Mutating a helical minibinder against an SH3 domain-binding glutamic acid-rich-like protein

The starting design is a 75-residue minibinder that lays its second and third helices against a mostly loop surface of the SH3 domain-binding glutamic acid-rich-like protein from Phlebobranchia. All structures and effects on binding here are computed, not measured, and reflect how a structure prediction model judges the interface.

Target sequence: MGIVVYTTSVFLDKSMRDHQDKVLQFLEVNNIEAEIIDLTMHTSARDVMLERMPEDKKNGKVLPPQVFNGDVYCGSYEDFFLASEEGLPFSFFRIPPPPNSYEEKLLIKKNGCP

Starting binder sequence: QRDDDERELAEVFGSFMANVDDPEIRREAASLYRYTVDLLPYAGTPEQRRSVIRQAIRLLRRLRRRAERRRRRRR

Here is the predicted structure of the unmutated complex.
């Protein structure tokens, strides 16, 4: 099972739309395959998403995008943004960075090897 | 104004459910309606509320068109 992104077709504001688009655009630009599940159109999808999320991430409003890789919860836009600011956006998705990328070099430095 | 916006959505949804009989599409519309209503308390301005409602109505219209296409293709 690979990357799943829970999305919405109804947005509170431009910021919510932009955040979702940034996550999806990163996947598209880097040719990363993902299953997109629109919470707006699928009654049970929200319940499934919530069941799979860590309990401490459910103490408030839970808004898309929400990202998983298999059984691992990757995070929301804030988590993607923070990882990206650290140079580790592929690590957010729990996938290896491209060979010879800046992120790969960061991971080698941090971990001693790839 | 706030009450009028929610009433409009409820009326459009009611009309949709009265006129569309495709079970899958009815489930999607119900999901859309429930999700939209749950989202409205997070809208901080009347403009945001109207935008959310217009988006939901637009999506209901798309679902209605899909239901019509399925009816015409039914064997």
């Amino acid at each position: 099972m690979g990357i799943v992104v829970y999305t919405t077709s109804v947005f509170l504001d431009k910021s919510m739309r932009d955040h979702q688009d940034k996550v999806l655009q990163f996947l598209e630009v880097n040719n990363i395959e993902a299953e997109i599940i629109d919470l707006t159109m699928h009654t049970s999808a929200r319940d499934v998403m919530l069941e799979r999320m860590p309990e401490d991430k459910k103490n408030g409003k839970v808004l898309p995008p929400q990202v998983f890789n298999g059984d691992v919860y990757c995070g929301s836009y804030e988590d993607f943004f923070l990882a990206s600011e650290e140079g580790l956006p592929f690590s957010f998705f729990r996938i290896p960075p491209p060979p010879n990328s800046y992120e790969e070099k960061l991971l080698i430095k941090k971990n001693g090897c790839p | 104004q706030r009450d009028d916006d929610e009433r409009e959505l409820a009326e459009v949804f009611g009309s949709f459910m009265a006129n569309v009989d495709d079970p899958e599409i009815r489930r999607e519309a119900a999901s859309l309606y429930r999700y939209t209503v749950d989202l409205l308390p997070y809208a901080g301005t009347p403009e945001q509320r109207r935008s959310v409602i217009r988006q939901a109505i637009r999506l209901l219209r798309r679902l209605r068109r899909r239901a019509e296409r399925r009816r015409r293709r039914r064997r």

On binder helix 2, Ser31 and Leu32 sit against the target segment around Thr40, Tyr35 reaches target Thr8, and Leu39 and Tyr42 meet target Leu12. On helix 3, Val52, Gln55 and Leu59 line the target loop from Ser9 to Leu12. Each mutant is built on and compared with the best design so far, called the parent.

The first mutant is Leu32Ala. Leu32 rests on target Thr40 and shares a backbone-to-backbone hydrogen bond with it. The mutant ranks about level with the parent, so leucine stays. Alanine loses the packing but keeps the hydrogen bond, and binder Glu28 and Arg34 pick up target Met41 and Thr43, respectively. The leucine side chain appears dispensable.

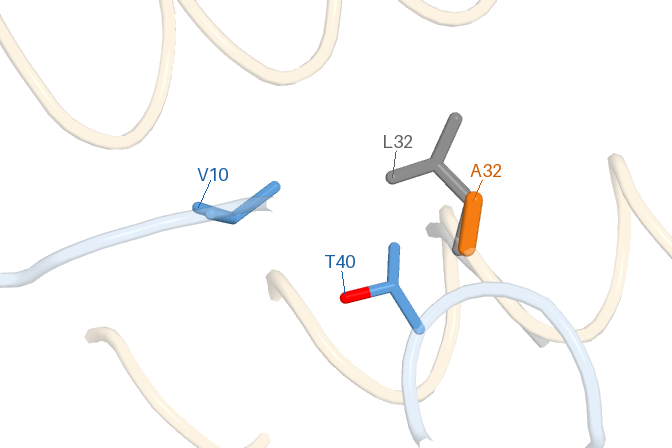
Leu32Ala beside target Val10 and Thr40, with the old side chain in gray, the new one in orange and target residues in blue. The close-ups each come from a single predicted structure, whose polar contacts are dashed; the text follows the consensus of the predictions, so the two can differ.

Tyr35Lys/Gln55His changes both contacting helices. Tyr35 hydrogen-bonds to target Thr8 and lies against target Thr8, Leu39 and Thr40, while Gln55 touches target Val10 and bonds to the backbone of Phe11. The calculation strongly disfavors the pair. The model cannot place this binder reliably, so there are no new contacts to read. Trading a packed ring for a flexible, charged chain is a plausible cause, though this mutant alone cannot separate the mutations.

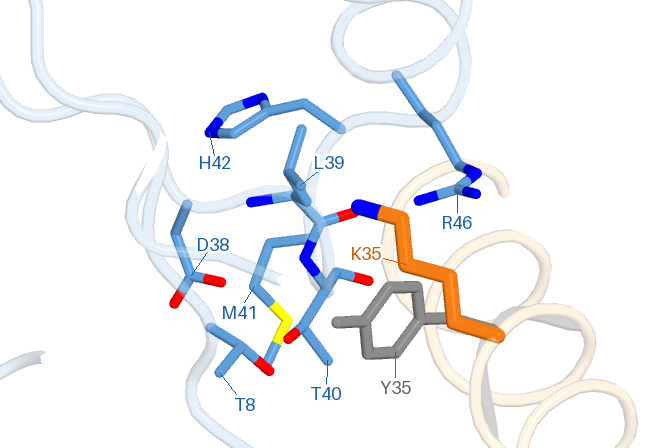
Tyr35Lys, with the mutant laid onto the parent's pose, near target Thr8, Leu39, Thr40 and Arg46.

Tyr42Trp enlarges a ring that lies against target Leu12 and Lys61. Predicted binding is essentially unchanged, and the parent stands. Tryptophan touches the same residues, which suggests that tyrosine already covers the useful surface here.

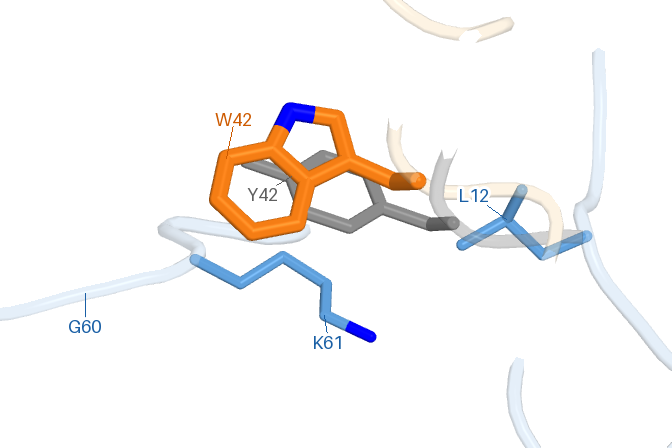
Tyr42Trp with target Leu12, Gly60 and Lys61.

Tyr35Trp makes the same exchange at the ring that meets target Thr8, Leu39 and Thr40. This mutant scores above the parent and replaces it. Tryptophan keeps those contacts, including the hydrogen bond to Thr8, adds a hydrogen bond to Thr40, and extends to target Arg46 and Pro64. Elsewhere, binder Arg34 gains target Thr43 and binder Tyr42 gains target Leu63, while binder Leu59 leaves target Met41. The larger ring probably fills the space between the target's loops more completely while still offering a polar group.

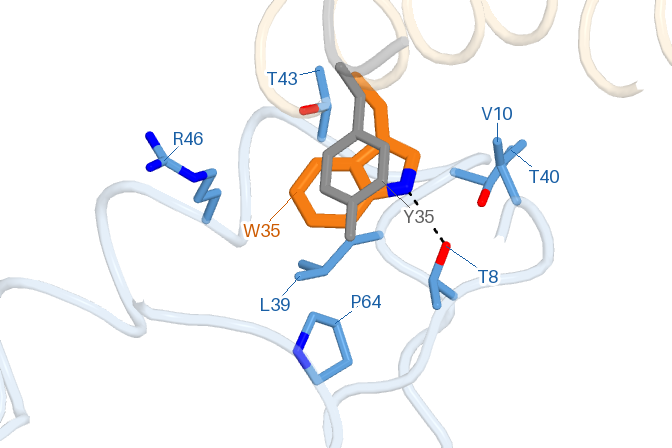
Tyr35Trp among target Thr8, Leu39, Thr40, Arg46 and Pro64.

In the new parent, Leu59 leans on target Ser9, and Leu59Asn swaps it for a polar amide. Predicted binding is much weaker, and the mutation is dropped. Asparagine touches target Met41 instead of Ser9 and makes no hydrogen bond to the target. Partly burying an unpaired amide may be costly, but so small a shift in contacts does not explain the size of the loss.

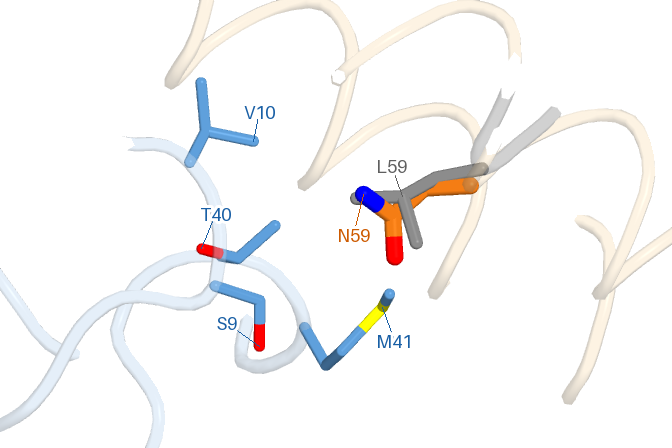
Leu59Asn near target Ser9, Val10, Thr40 and Met41.

Gln48Arg puts a positive charge on a helix 3 residue that only grazes target Leu12 and Asp13. The calculation has no clear preference, so glutamine is retained. Arginine lies against Asp13 and forms a salt bridge with it. At the rim of the interface, competition from water and the cost of ordering a long side chain may cancel that attraction.

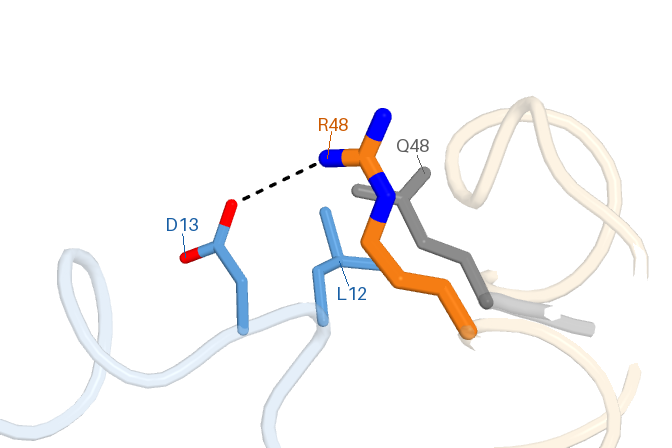
Gln48Arg next to target Leu12 and Asp13.

Leu39Val shortens the binder's Leu39, which in this parent contacts target Val10. The mutant ranks worse and is set aside. Valine touches target Leu12 but no longer rests on Val10. The shorter reach is a likely reason, and a beta-branched residue is also less suited to a helix.

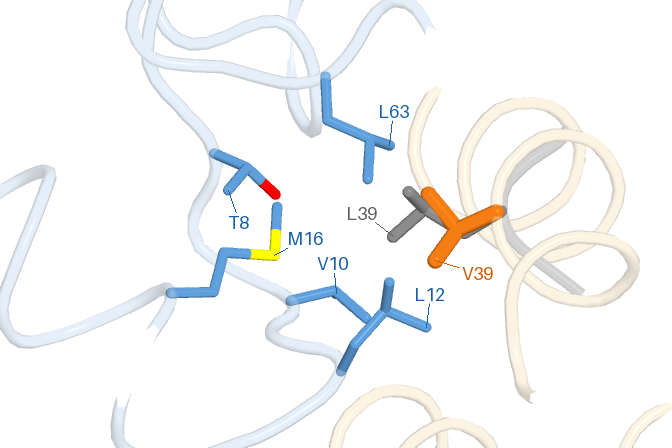
Binder Leu39Val with target Val10, Leu12, Met16 and Leu63.

Asp38Lys/Leu39Phe reverses the charge of binder Asp38, which brushes target Arg46, and enlarges the neighboring leucine that sits on target Val10. The pair scores far below the parent. Lysine finds no lasting partner, whereas phenylalanine spreads over target Val10, Phe11, Leu12, Met16 and Leu63. Broader contact need not mean a better fit: the ring may crowd the loop, the lysine may be repelled by Arg46, or both. Neither mutation is kept.

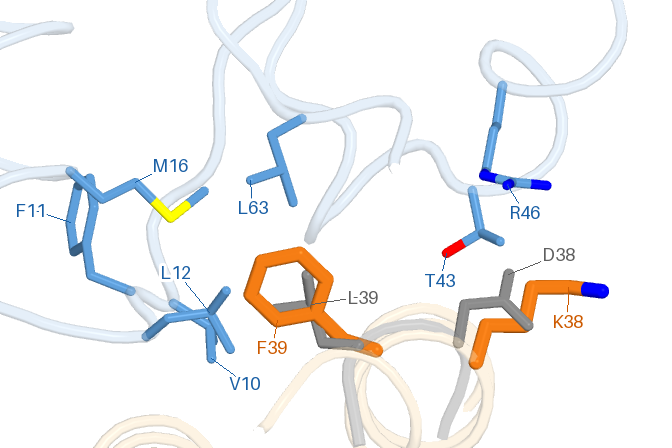
Asp38Lys/Leu39Phe with target Val10, Phe11, Leu12, Met16, Arg46 and Leu63.

Asp38Tyr/Gly44Asp changes the same aspartate near target Arg46, together with a binder loop glycine that has no consistent contact with the target. The calculation favors this mutant, and it becomes the parent, carrying Tyr35Trp along. Tyr38 lies against Arg46 and hydrogen-bonds to it and to the backbone of target Val62. Asp44 forms a salt bridge with target Lys61. Both positions go from nearly idle to engaged, so either or both could account for the gain.

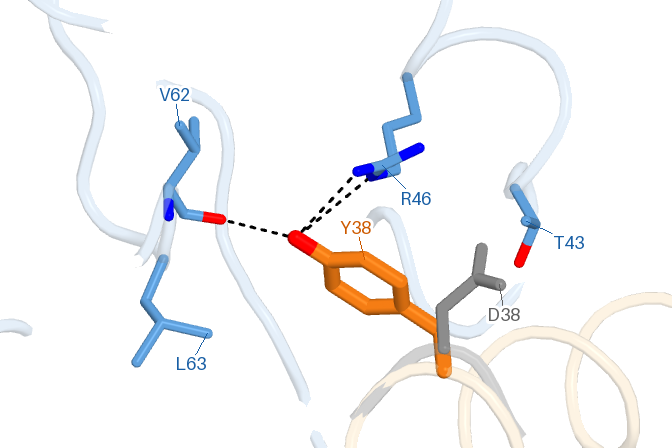
Asp38Tyr beside target Thr43, Arg46, Val62 and Leu63.

Ala43Ile/Val52Tyr adds bulk around target Leu12. Binder Ala43, in the loop, hardly reaches that residue, and Val52 sits against both it and target Val10. The mutant ranks far worse and is discarded. Ile43 now meets Leu12 and Tyr52 keeps the valine's partners, but binder Tyr38 loses its bond to the target Val62 backbone and binder Leu39 comes off Val10. The added volume seems to push helix 2 out of position, though the blame cannot be assigned to one mutation.

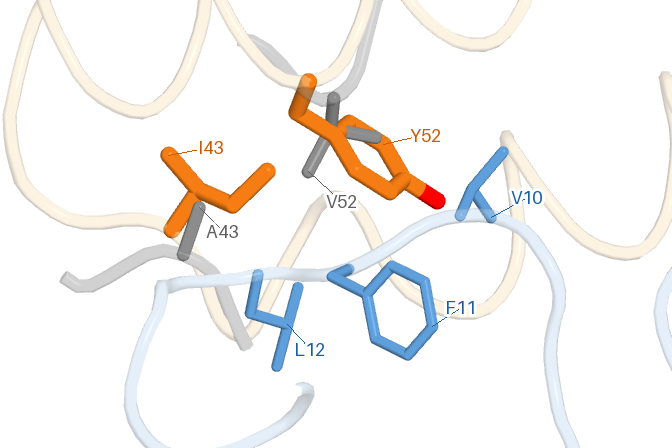
Ala43Ile/Val52Tyr against target Val10, Phe11 and Leu12.

Val52Ile/Leu59Ile makes aliphatic exchanges on helix 3, where Val52 contacts target Val10 and Leu12 and Leu59 contacts target Ser9. It scores about the same as the parent, which is kept. Each isoleucine takes over its predecessor's contacts, and binder Glu28 gains target Met41. These sites apparently accept hydrophobic side chains of similar size.

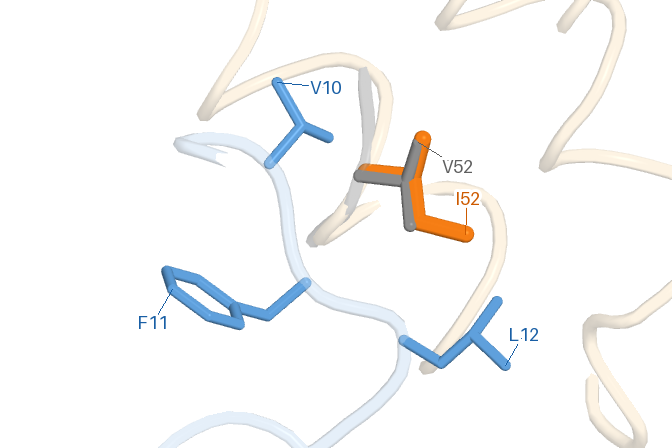
Val52Ile against target Val10, Phe11 and Leu12.

Gln55His now appears alone, replacing the glutamine that touches target Val10 and hydrogen-bonds to the Phe11 backbone. The ranking hardly moves, and Gln55 stays. Histidine rests on Val10 and Phe11 without that bond, while binder Ser51 bonds to the Phe11 backbone instead. Binder Trp35 and Gln48 also gain contact with target Val10 and Leu12, respectively. This points to Tyr35Lys as the main liability in Tyr35Lys/Gln55His, with the caveat that the parent has since changed.

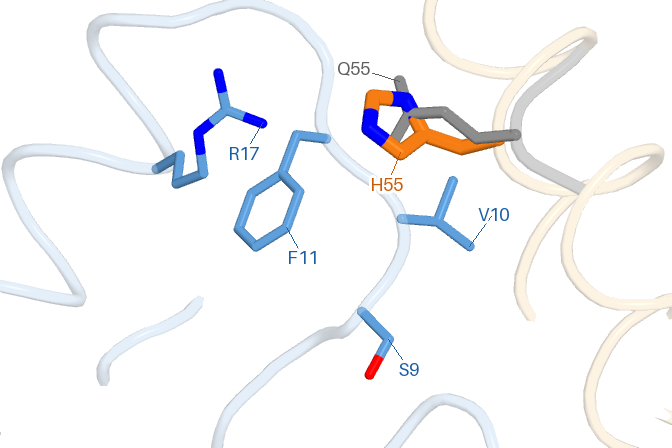
Gln55His near target Ser9, Val10, Phe11 and Arg17.

Tyr38Arg replaces the ring that lies on target Arg46 and bonds to it and to the Val62 backbone. The mutant is neither favored nor disfavored, so tyrosine remains. Arginine still lies along Arg46, but it loses the hydrogen bonds and brings like charges together. The contacts do not readily explain this tolerance. Packing against Arg46 may be enough, or Asp44 may supply much of the earlier gain.

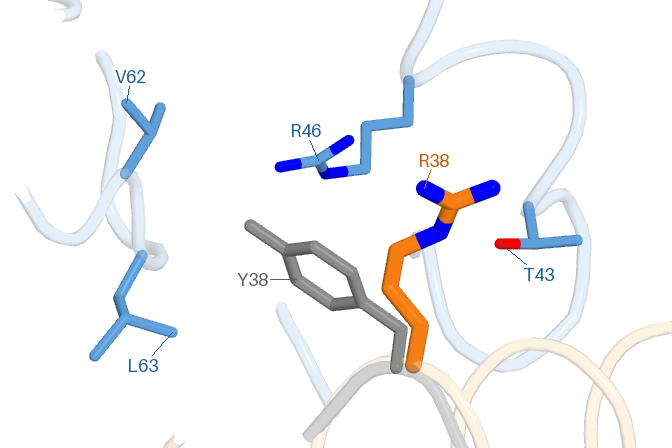
Tyr38Arg beside target Thr43, Arg46, Val62 and Leu63.

Trp35Phe puts a smaller ring in place of the tryptophan, which hydrogen-bonds to target Thr8 and Thr40 and also touches target Leu39, Arg46 and Pro64. Predicted binding is weaker, and tryptophan is retained. Phenylalanine keeps most of the packing, but it cannot make the hydrogen bonds and falls short of Arg46. Binder Ser31 also loses its bond to the target Met41 backbone. With tyrosine also ranking below tryptophan, the site seems to reward the indole's combination of reach and hydrogen bonding.

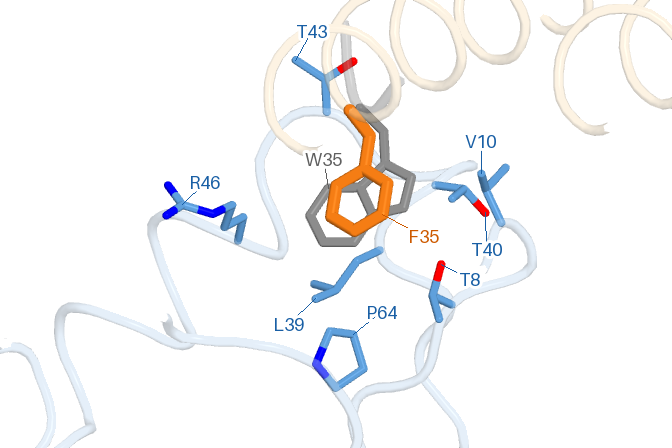
Trp35Phe among target Thr8, Leu39, Thr40, Arg46 and Pro64.

Gln55Leu makes a nonpolar residue of the glutamine that lies on target Val10 and bonds to the Phe11 backbone. The mutant scores below the parent and is not carried forward. Leucine touches Val10 and Phe11, and binder Trp35, Gln48 and Ser51 gain the same contacts as in Gln55His. The contacts therefore do not distinguish the two outcomes. One possibility is that a polar side chain, whether glutamine or histidine, better suits a place beside the loop's backbone.

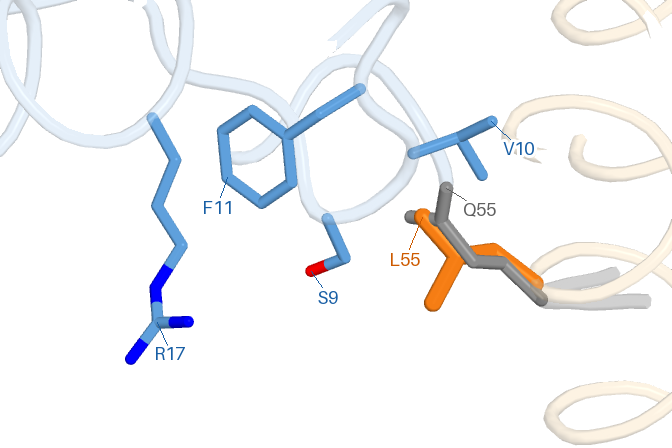
Gln55Leu near target Ser9, Val10, Phe11 and Arg17.

Ser31Ile replaces a small residue that hydrogen-bonds to the target backbone from Thr40 through Thr43, and to the Thr43 side chain. It is heavily disfavored by the calculation, and serine stays. Isoleucine rests on target Met41, His42 and Thr43 with none of those bonds, and binder Trp35 loses its bond to target Thr40. A hydroxyl probably fits closely into this turn, whereas a branched hydrocarbon leaves its polar groups unpaired and disturbs the neighboring tryptophan.

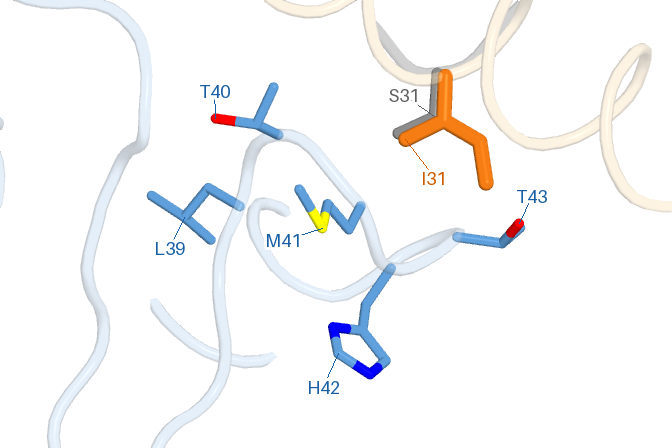
Ser31Ile against target Leu39, Thr40, Met41, His42 and Thr43.

The best design overall is Tyr35Trp/Asp38Tyr/Gly44Asp. It ranks far better than the starting design, and its interface is predicted with confidence.

Final binder sequence: QRDDDERELAEVFGSFMANVDDPEIRREAASLYRWTVYLLPYADTPEQRRSVIRQAIRLLRRLRRRAERRRRRRR

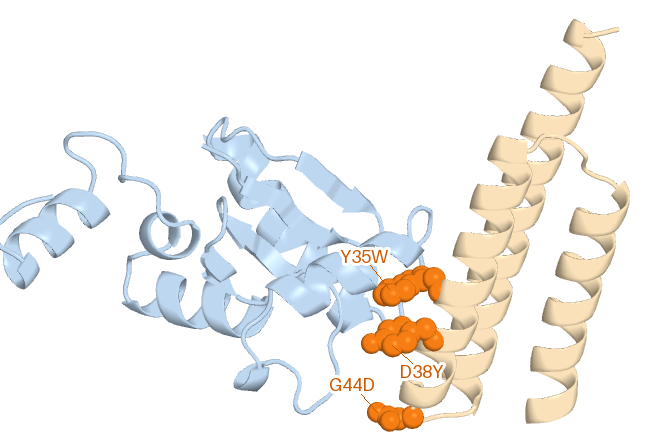
The final complex, with the target in pale blue, the binder in pale orange and the side chains of Tyr35Trp/Asp38Tyr/Gly44Asp as orange spheres.

Against this target, the predictions favor a binder anchored by positions 31 and 35: a small hydroxyl side chain at 31 for the target backbone from Thr40 to Thr43, and tryptophan at 35 to pack and hydrogen-bond at target Thr8 and Thr40. Along the target loop from Ser9 to Leu12, they favor medium-sized aliphatic residues, with leucine at binder position 39, valine or isoleucine at 52, and leucine or isoleucine at 59, plus a polar glutamine or histidine at 55. Tyr38 and Asp44, facing target Arg46 and Lys61, are favored as a pair, although arginine serves about as well at 38. Positions 32, 42 and 48 tolerate the mutations tried without gaining from them.

The calculations argue against a bulky hydrophobe at 31, a smaller ring or probably lysine at 35, valine at 39, leucine at 55 and asparagine at 59. Large aromatics at 39 and 52 also call for caution, though each is seen only alongside another mutation. An added salt bridge or a wider contact patch does not by itself strengthen predicted binding.